Changing a minibinder against a GNAT family acetyltransferase

The target is an acetyltransferase (GNAT) family protein from Lactobacillaceae.

Target sequence: MNRWKAYRKKFKRHNNAFFFIIVKDKHIGLIRVVTDRKNSAVRISPFLILPSYQGKGYAQLGLQLIEEQFPLIQTWYVDTIAEEPKLVHLYRKVGFQQLPDRETTINEHMHIIYFVKVRS

Starting binder: MEEAIRPFYISGFMSEGERKELKDFLRKAIKELKKLEKEGKEDEFYFDFEKRLLEFVKAFGNEFSIKVLEEILKELD

Folding the sequences together gives this model.
Amino acid sequence: MNRWKAYRKKFKRHNNAFFFIIVKDKHIGLIRVVTDRKNSAVRISPFLILPSYQGKGYAQLGLQLIEEQFPLIQTWYVDTIAEEPKLVHLYRKVGFQQLPDRETTINEHMHIIYFVKVRS
Amino acid sequence: MEEAIRPFYISGFMSEGERKELKDFLRKAIKELKKLEKEGKEDEFYFDFEKRLLEFVKAFGNEFSIKVLEEILKELD
Repeated sequence: MNRWKAYRKKFKRHNNAFFFIIVKDKHIGLIRVVTDRKNSAVRISPFLILPSYQGKGYAQLGLQLIEEQFPLIQTWYVDTIAEEPKLVHLYRKVGFQQLPDRETTINEHMHIIYFVKVRS
Repeated sequence: MEEAIRPFYISGFMSEGERKELKDFLRKAIKELKKLEKEGKEDEFYFDFEKRLLEFVKAFGNEFSIKVLEEILKELD
């Protein structure tokens, strides 16, 4: 219990929240959100779906469900690998727009690109 | 039993059952990565997933939090 006080104090400072995505009583993914309750923005990082559960629409559902947990948040941020077209398509389909001047190079074949969604 | 999202709020109190759930998920994720590697399926998806899993572990905070996570996994086994 005392070690949780140290964890709680540290994470309270950063306004982190972690969620499991559950399908048929199985934990198939994790979503971390970083929030500032004084601001109207949330960053989703990381966002994981187990490899064996990908390609089934669960990422789209997880995003929908997480947004429902924060109904007052207007601005949402995500990132993904530019070379993963399924995720790029997903984010655009659900209303995210790429930030054109922000990119992180991992190597010659892999780049992280960043997206923003502004609601209402 | 359909799809749901359930908060796992680290800054709060983590029950024994929630700790087990986190441990089980982390083991499953690592096992799935190792399976893809063994099968030669180290594509862009594999590396993105590995990176995001590492970012999740680091998101417990700093390097101290990563070490504590590792010790928790060892203690729960």

All structures and binding effects described here are computed, not measured.

Would tryptophan in place of the binder's Ile5, with isoleucine in place of Phe8, be expected to raise or lower binding? Both sit on the binder's strand, Ile5 against the target's Phe19, Leu65, Ile66 and Gln69, and Phe8 against its Phe18 and Phe20. Lower it greatly, most likely. No reliable bound arrangement emerges, so crowding by tryptophan is only a guess.

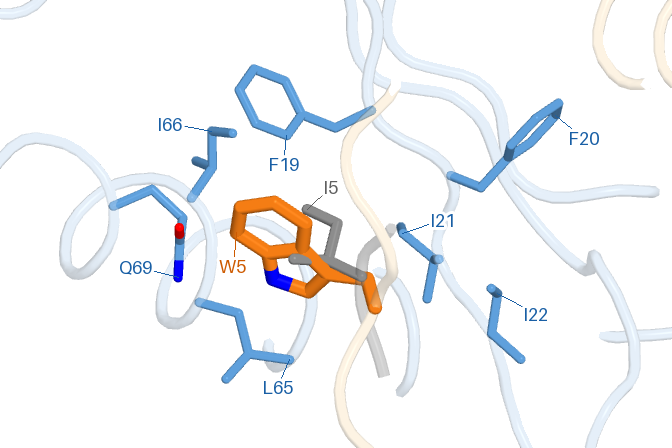
Tryptophan (orange) in place of Ile5 (gray), with target residues in blue, including Phe19, Leu65 and Ile66. Only one of the repeated predictions is pictured each time, with dashes for its possible hydrogen bonds; only those that persist from model to model count as bonds in the text.

Does tryptophan in place of both Arg6 and Leu36 damage the interface? Arg6 touches the target's Ile22 and hydrogen-bonds to its His27; Leu36, on the binder's first helix, meets target Pro51. Yes, binding is predicted to suffer badly. The mutant cannot be placed with confidence, perhaps because these sites cannot take such large rings.

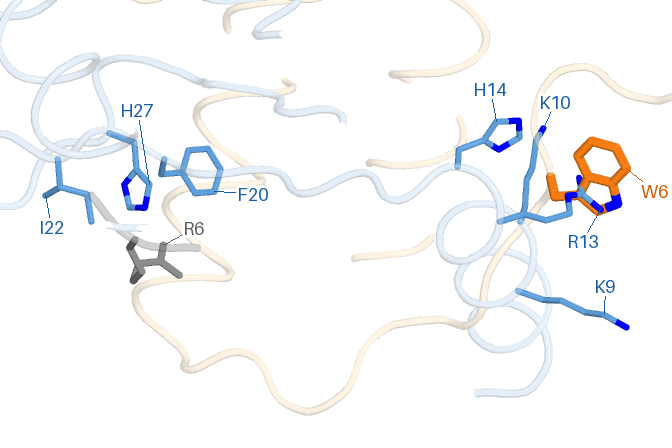
Tryptophan in place of Arg6, overlaid on the earlier pose near target Phe20, Ile22 and His27.

Could tyrosine in place of Phe8 and arginine in place of Met14 boost predicted binding? Phe8 lies against two target phenylalanines, while Met14, in a loop, has no lasting partner. No, they likely reduce it. The docking is uncertain, though a hydroxyl may be unwelcome on so oily a patch.

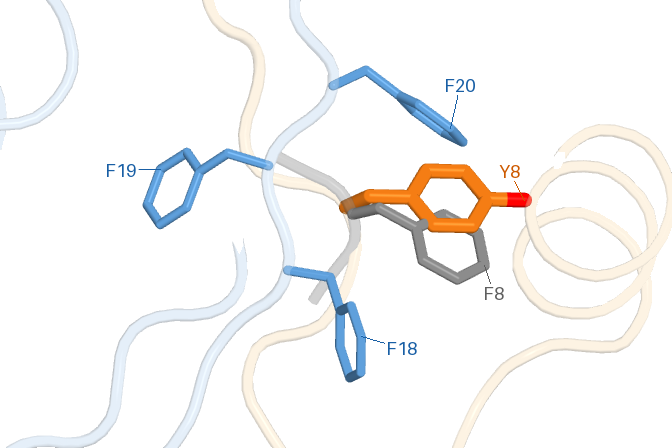
Tyrosine in place of Phe8, beside target Phe18, Phe19 and Phe20.

Would methionine in place of Lys28 and serine in place of Glu32 make modelled binding weaker or stronger? On the first helix, Lys28 touches target Leu50, and Glu32 meets target Pro51 while hydrogen-bonding to Ser52 next door. Much weaker, most likely. No dependable complex is predicted; serine may be too short to make those bonds.

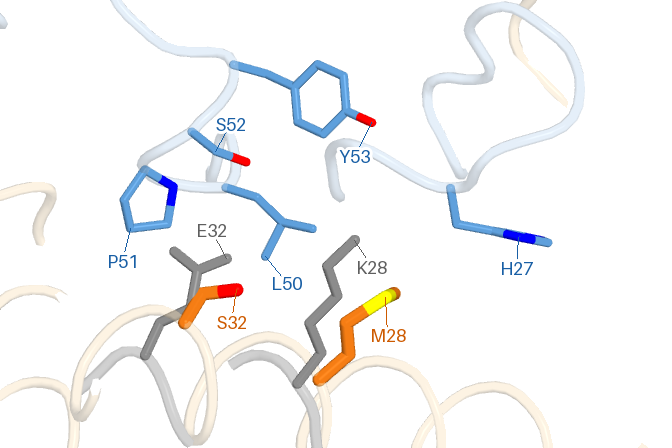
Serine in place of Glu32 and methionine in place of Lys28, near target Leu50, Pro51 and Ser52.

Is leucine in place of that same Glu32, with valine in place of Pro7, predicted to raise or lower binding? Pro7 rests on the target's Phe19. Lower it sharply, most likely. The new contacts are unknown, but leucine's side chain cannot hydrogen-bond, and losing proline may loosen the strand.

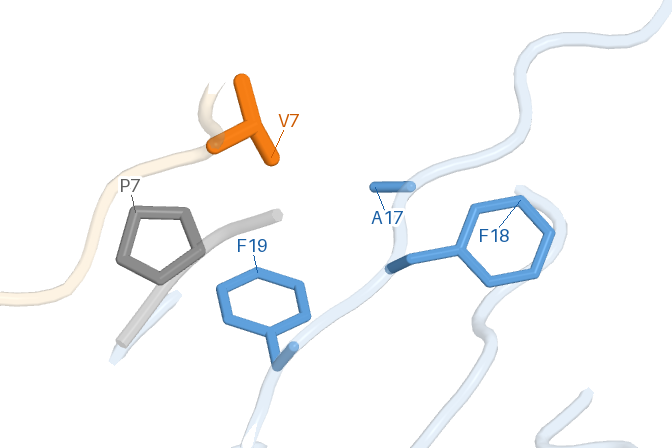
Valine in place of Pro7, overlaid on the earlier pose beside target Ala17, Phe18 and Phe19.

Do methionine in place of Leu22 and serine in place of Ala29 harm the interface? These first-helix residues only graze the target's Phe20 and Leu50, respectively. Yes, predicted binding suffers severely, and the binder finds no definite position. Such faint contacts do not explain the loss.

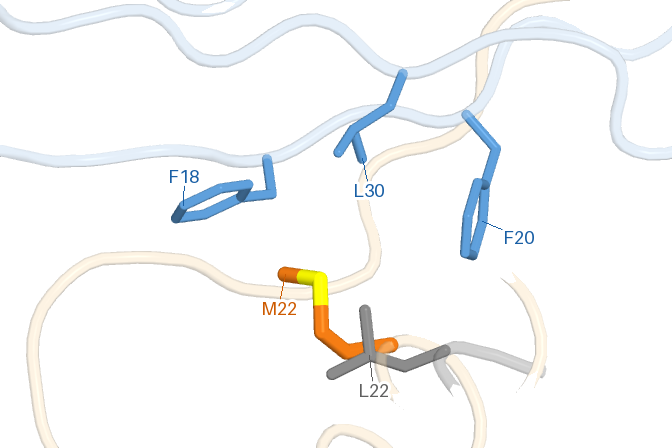
Methionine in place of Leu22, near target Phe18, Phe20 and Leu30.

Could glutamine in place of Glu2 and tyrosine in place of Leu53 strengthen computed binding? Glu2 shares a backbone hydrogen bond with target Lys24; Leu53, on the second helix, brushes target Leu48. No, they likely weaken it greatly, leaving no trustworthy structure. Glutamine could keep a backbone bond, so suspicion falls on the bulkier tyrosine, though neither is tested alone.

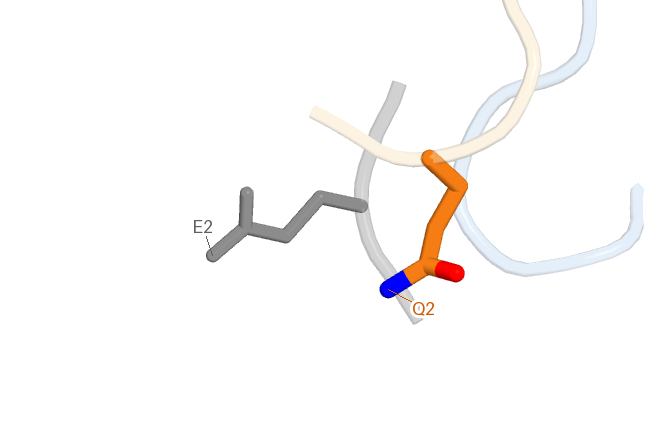
Glutamine in place of Glu2, overlaid on the earlier pose, with no target residue close enough to draw.

Would a mutant with leucine in place of Glu32 and methionine in place of Arg52 be predicted to bind more weakly or more strongly? Glu32 bonds to target Ser52, while Arg52, on the second helix, touches target Leu48 and forms a salt bridge with target Asp79. More weakly, most likely. Its placement is unresolved, but losing two polar anchors is a plausible cause.

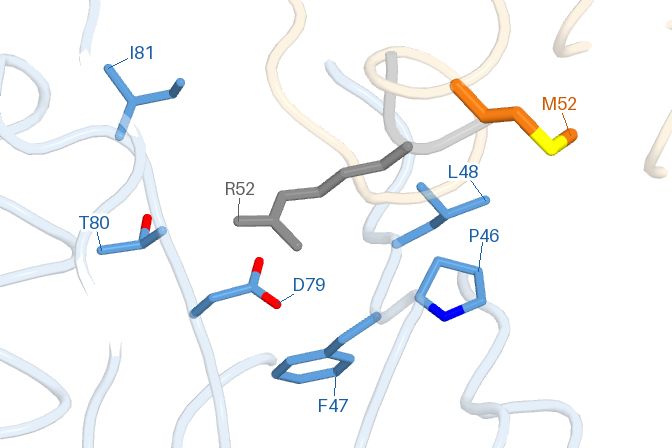
Methionine in place of Arg52, overlaid on the earlier pose near target Leu48, Asp79 and Thr80.

Would aspartate in place of Glu32 and tyrosine in place of Leu36 move predicted binding up or down? Both original residues touch the target's Pro51. Far down, most likely, with no convincing fit. Aspartate keeps the charge but may fall short of target Ser52, or tyrosine may crowd the site.

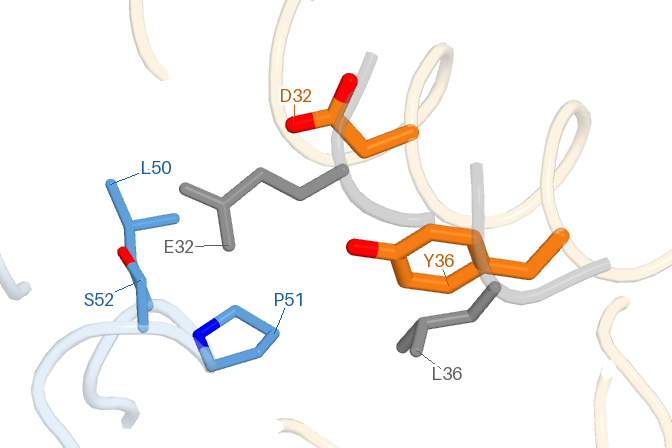
Aspartate in place of Glu32 and tyrosine in place of Leu36, beside target Leu50, Pro51 and Ser52.

Is the interface hurt by tyrosine in place of Arg6 and tryptophan in place of Phe13? Arg6 reaches the target's Ile22 and His27, whereas Phe13, in a loop, makes no consistent contact. Yes, binding is expected to suffer heavily. The geometry is again uncertain, but both mutants with a ring at position 6 hint that slender arginine suits it better.

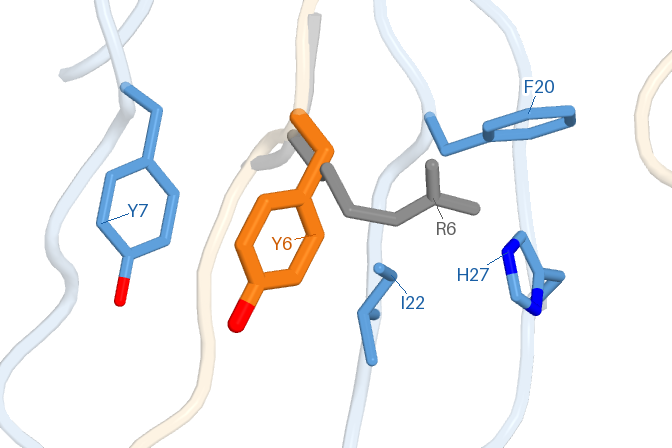
Tyrosine in place of Arg6, near target Tyr7, Phe20, Ile22 and His27.

Could tryptophan in place of Ser11 and tyrosine in place of Gly12 improve modelled binding? In this binder loop, Ser11 skims target Asn16 and Gly12 has no regular partner. No, a steep drop is predicted. With no reliable complex to inspect, we can only suppose that the loop needs small, flexible residues.

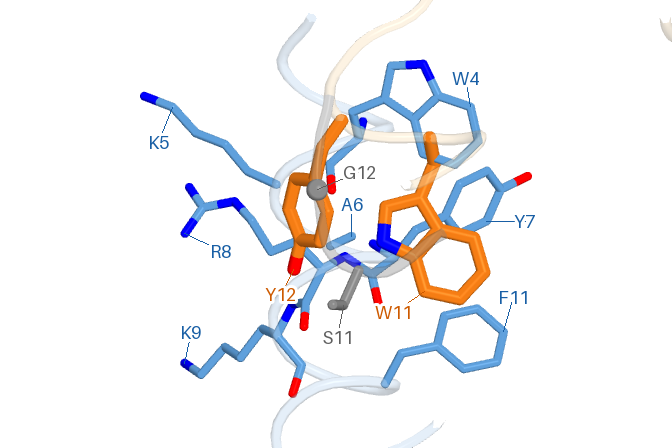
Tryptophan in place of Ser11 and tyrosine in place of Gly12, overlaid on the earlier pose near target Trp4, Tyr7 and Phe11.

With tryptophan in place of Phe8 and glutamine in place of Phe49, is predicted binding weaker or stronger? Phe8 meets the target's Phe18 and Phe20, and Phe49, on the second helix, covers target Leu48, Leu50 and Pro51. Far weaker, most likely. No clear binding mode appears; one hydrophobic patch may be overfilled and the other left with a polar partner.

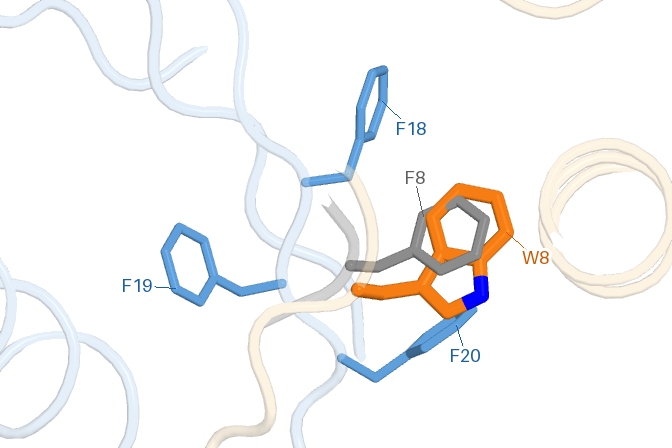
Tryptophan in place of Phe8, beside target Phe18, Phe19 and Phe20.

Relative to the working design, still the starting sequence, would valine in place of Ile5 and isoleucine in place of Gly61 be expected to raise or lower binding? Ile5 sits among target Phe19, Leu65, Ile66 and Gln69; Gly61, on the second helix, has no stable contact. Raise it, most likely, and both changes carry forward.

Val5 keeps those partners and adds target Ile21, while Ile61 still makes no lasting contact. Elsewhere, binder Glu21 gains a hydrogen bond to target His27, Glu32 reaches target Leu50, and Phe45 trades target Pro51 for Lys86. Valine may seat the strand better, or replacing glycine may steady the helix; we cannot separate the two.

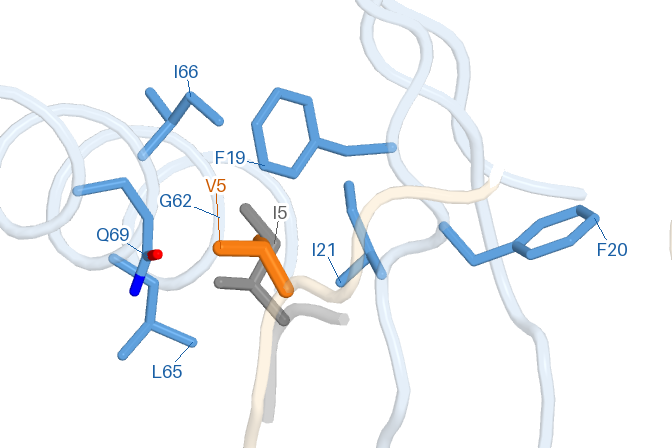
Valine in place of Ile5, among target Phe19, Ile21, Leu65, Ile66 and Gln69.

Do glycine in place of Phe49 and valine in place of Asn62 damage this new working design's interface? Phe49 now spans target Leu48 through Pro51, while Asn62, on the same helix, has no steady partner. Yes, predicted binding suffers greatly. Neither new residue holds a contact, the binder shifts, and its Glu21 loses the bond to target His27. Removing the ring probably leaves a hydrophobic gap.

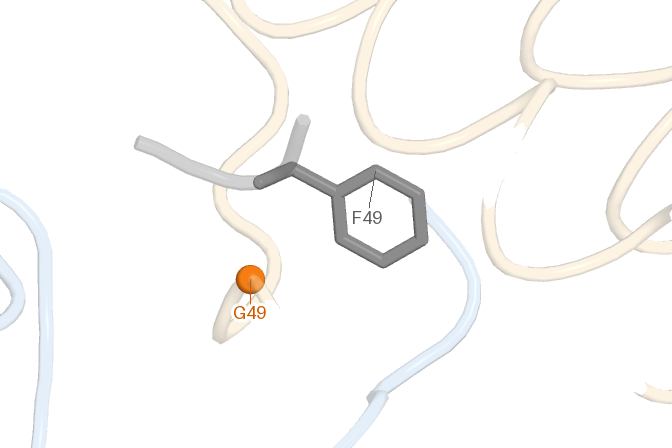
Glycine in place of Phe49, with the old binder overlaid on the new pose and no target residue close enough to draw.

Could leucine in place of Phe8 and methionine in place of Arg52 boost computed binding? In the working design, Phe8 touches target Phe18, Phe19, Phe20 and Leu30, and Arg52 lies against target Pro46 and Leu48 and hydrogen-bonds to target Thr80. No, they likely reduce it. The binder shifts: Leu8 keeps only target Phe18 and Phe20, and Met52 only target Leu48. Fresh contacts elsewhere, such as binder Met14 on target Phe18, apparently fail to compensate.

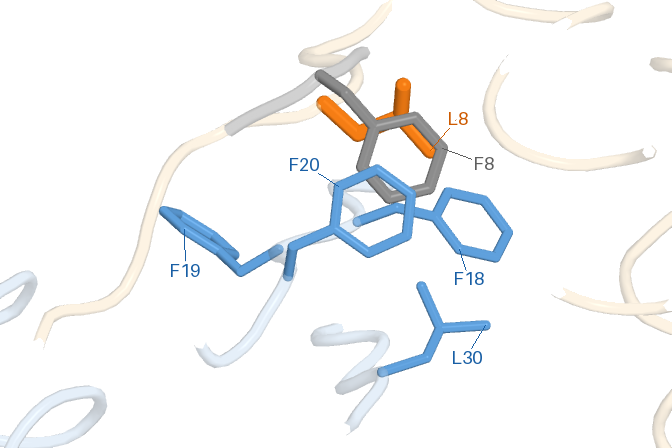
Leucine in place of Phe8, beside target Phe18, Phe19, Phe20 and Leu30.

Would methionine in place of Glu32 and arginine in place of Leu36 be expected to give weaker or stronger binding? Glu32 touches target Leu50 and bonds to both the backbone and side chain of target Ser52; Leu36 rests on target Pro51. Weaker, most likely. Met32 lies against target Leu50 and Pro51 without those bonds, and Arg36 finds no regular partner. These losses seem to outweigh a new salt bridge between binder Arg52 and target Glu84.

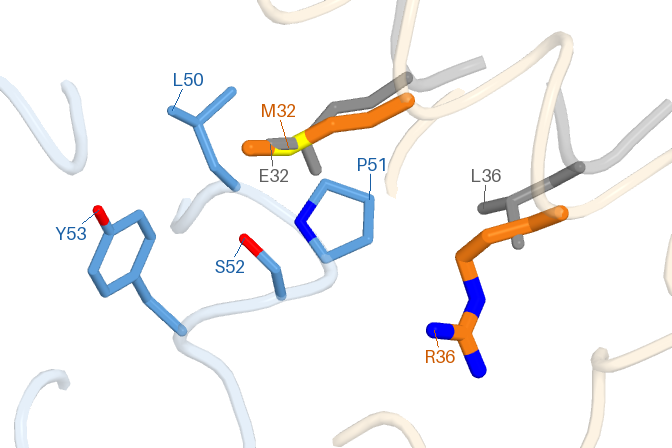
Methionine in place of Glu32 and arginine in place of Leu36, near target Leu50, Pro51 and Ser52.

Are phenylalanine in place of Tyr46 and alanine in place of Asp48 predicted to raise or lower binding? On the second helix, Tyr46 has no consistent target contact, and Asp48 touches the target's Glu84, also negatively charged. Raise it, most likely, so both join the working design.

Ala48 still touches Glu84, Phe46 gains no partner, and binder Arg52 forms a salt bridge with Glu84. Relief of charge repulsion is a reasonable explanation, although neither change is tested alone. The bridge itself guarantees nothing, since the previous mutant has it too.

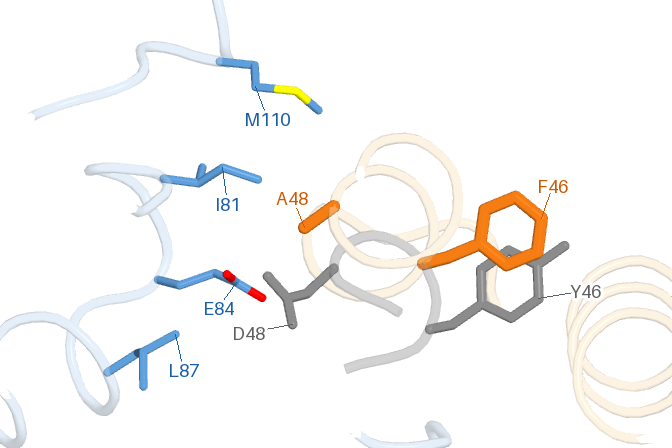
Alanine in place of Asp48 and phenylalanine in place of Tyr46, near target Ile81, Glu84, Leu87 and Met110.

The best design overall carries Val5, Phe46, Ala48 and Ile61, and is predicted to bind far better than the start, with a confidently modelled interface.

Final binder: MEEAVRPFYISGFMSEGERKELKDFLRKAIKELKKLEKEGKEDEFFFAFEKRLLEFVKAFINEFSIKVLEEILKELD

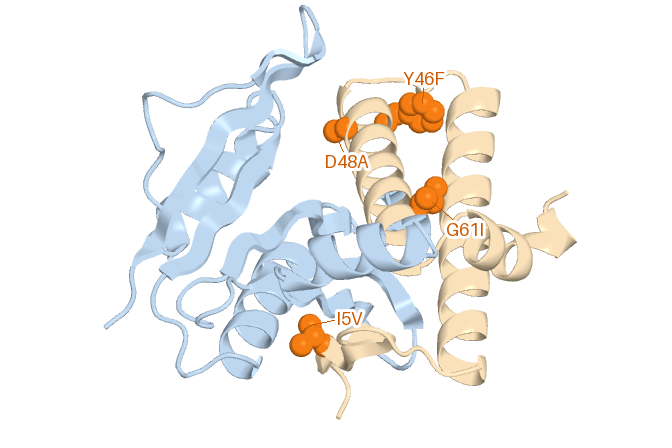
The whole final complex, with the target pale blue, the binder pale orange and the side chains that differ from the start as orange spheres.

What, then, does this target want? The predictions favor a binder strand whose backbone pairs with target Phe18, Phe20, Ile22 and Lys24, carrying compact valine at position 5, arginine at 6 and phenylalanine at 8. From the helices, they favor the rings of Phe25 and Phe49 over the hydrophobic surface around target Leu48 and Leu50, with Leu36 on target Pro51. Long polar side chains complete the fit, Glu32 reaching target Ser52 and Arg52 reaching target Thr80 and Glu84, alongside a small, neutral residue at 48.

Since the changes all come in pairs, each preference remains an inference. Taken together, the predictions argue against adding bulky rings to the strand or the loop after it, stripping away Phe49, shortening Glu32, making Glu32 or Arg52 nonpolar, and leaving a negative charge beside the target's Glu84.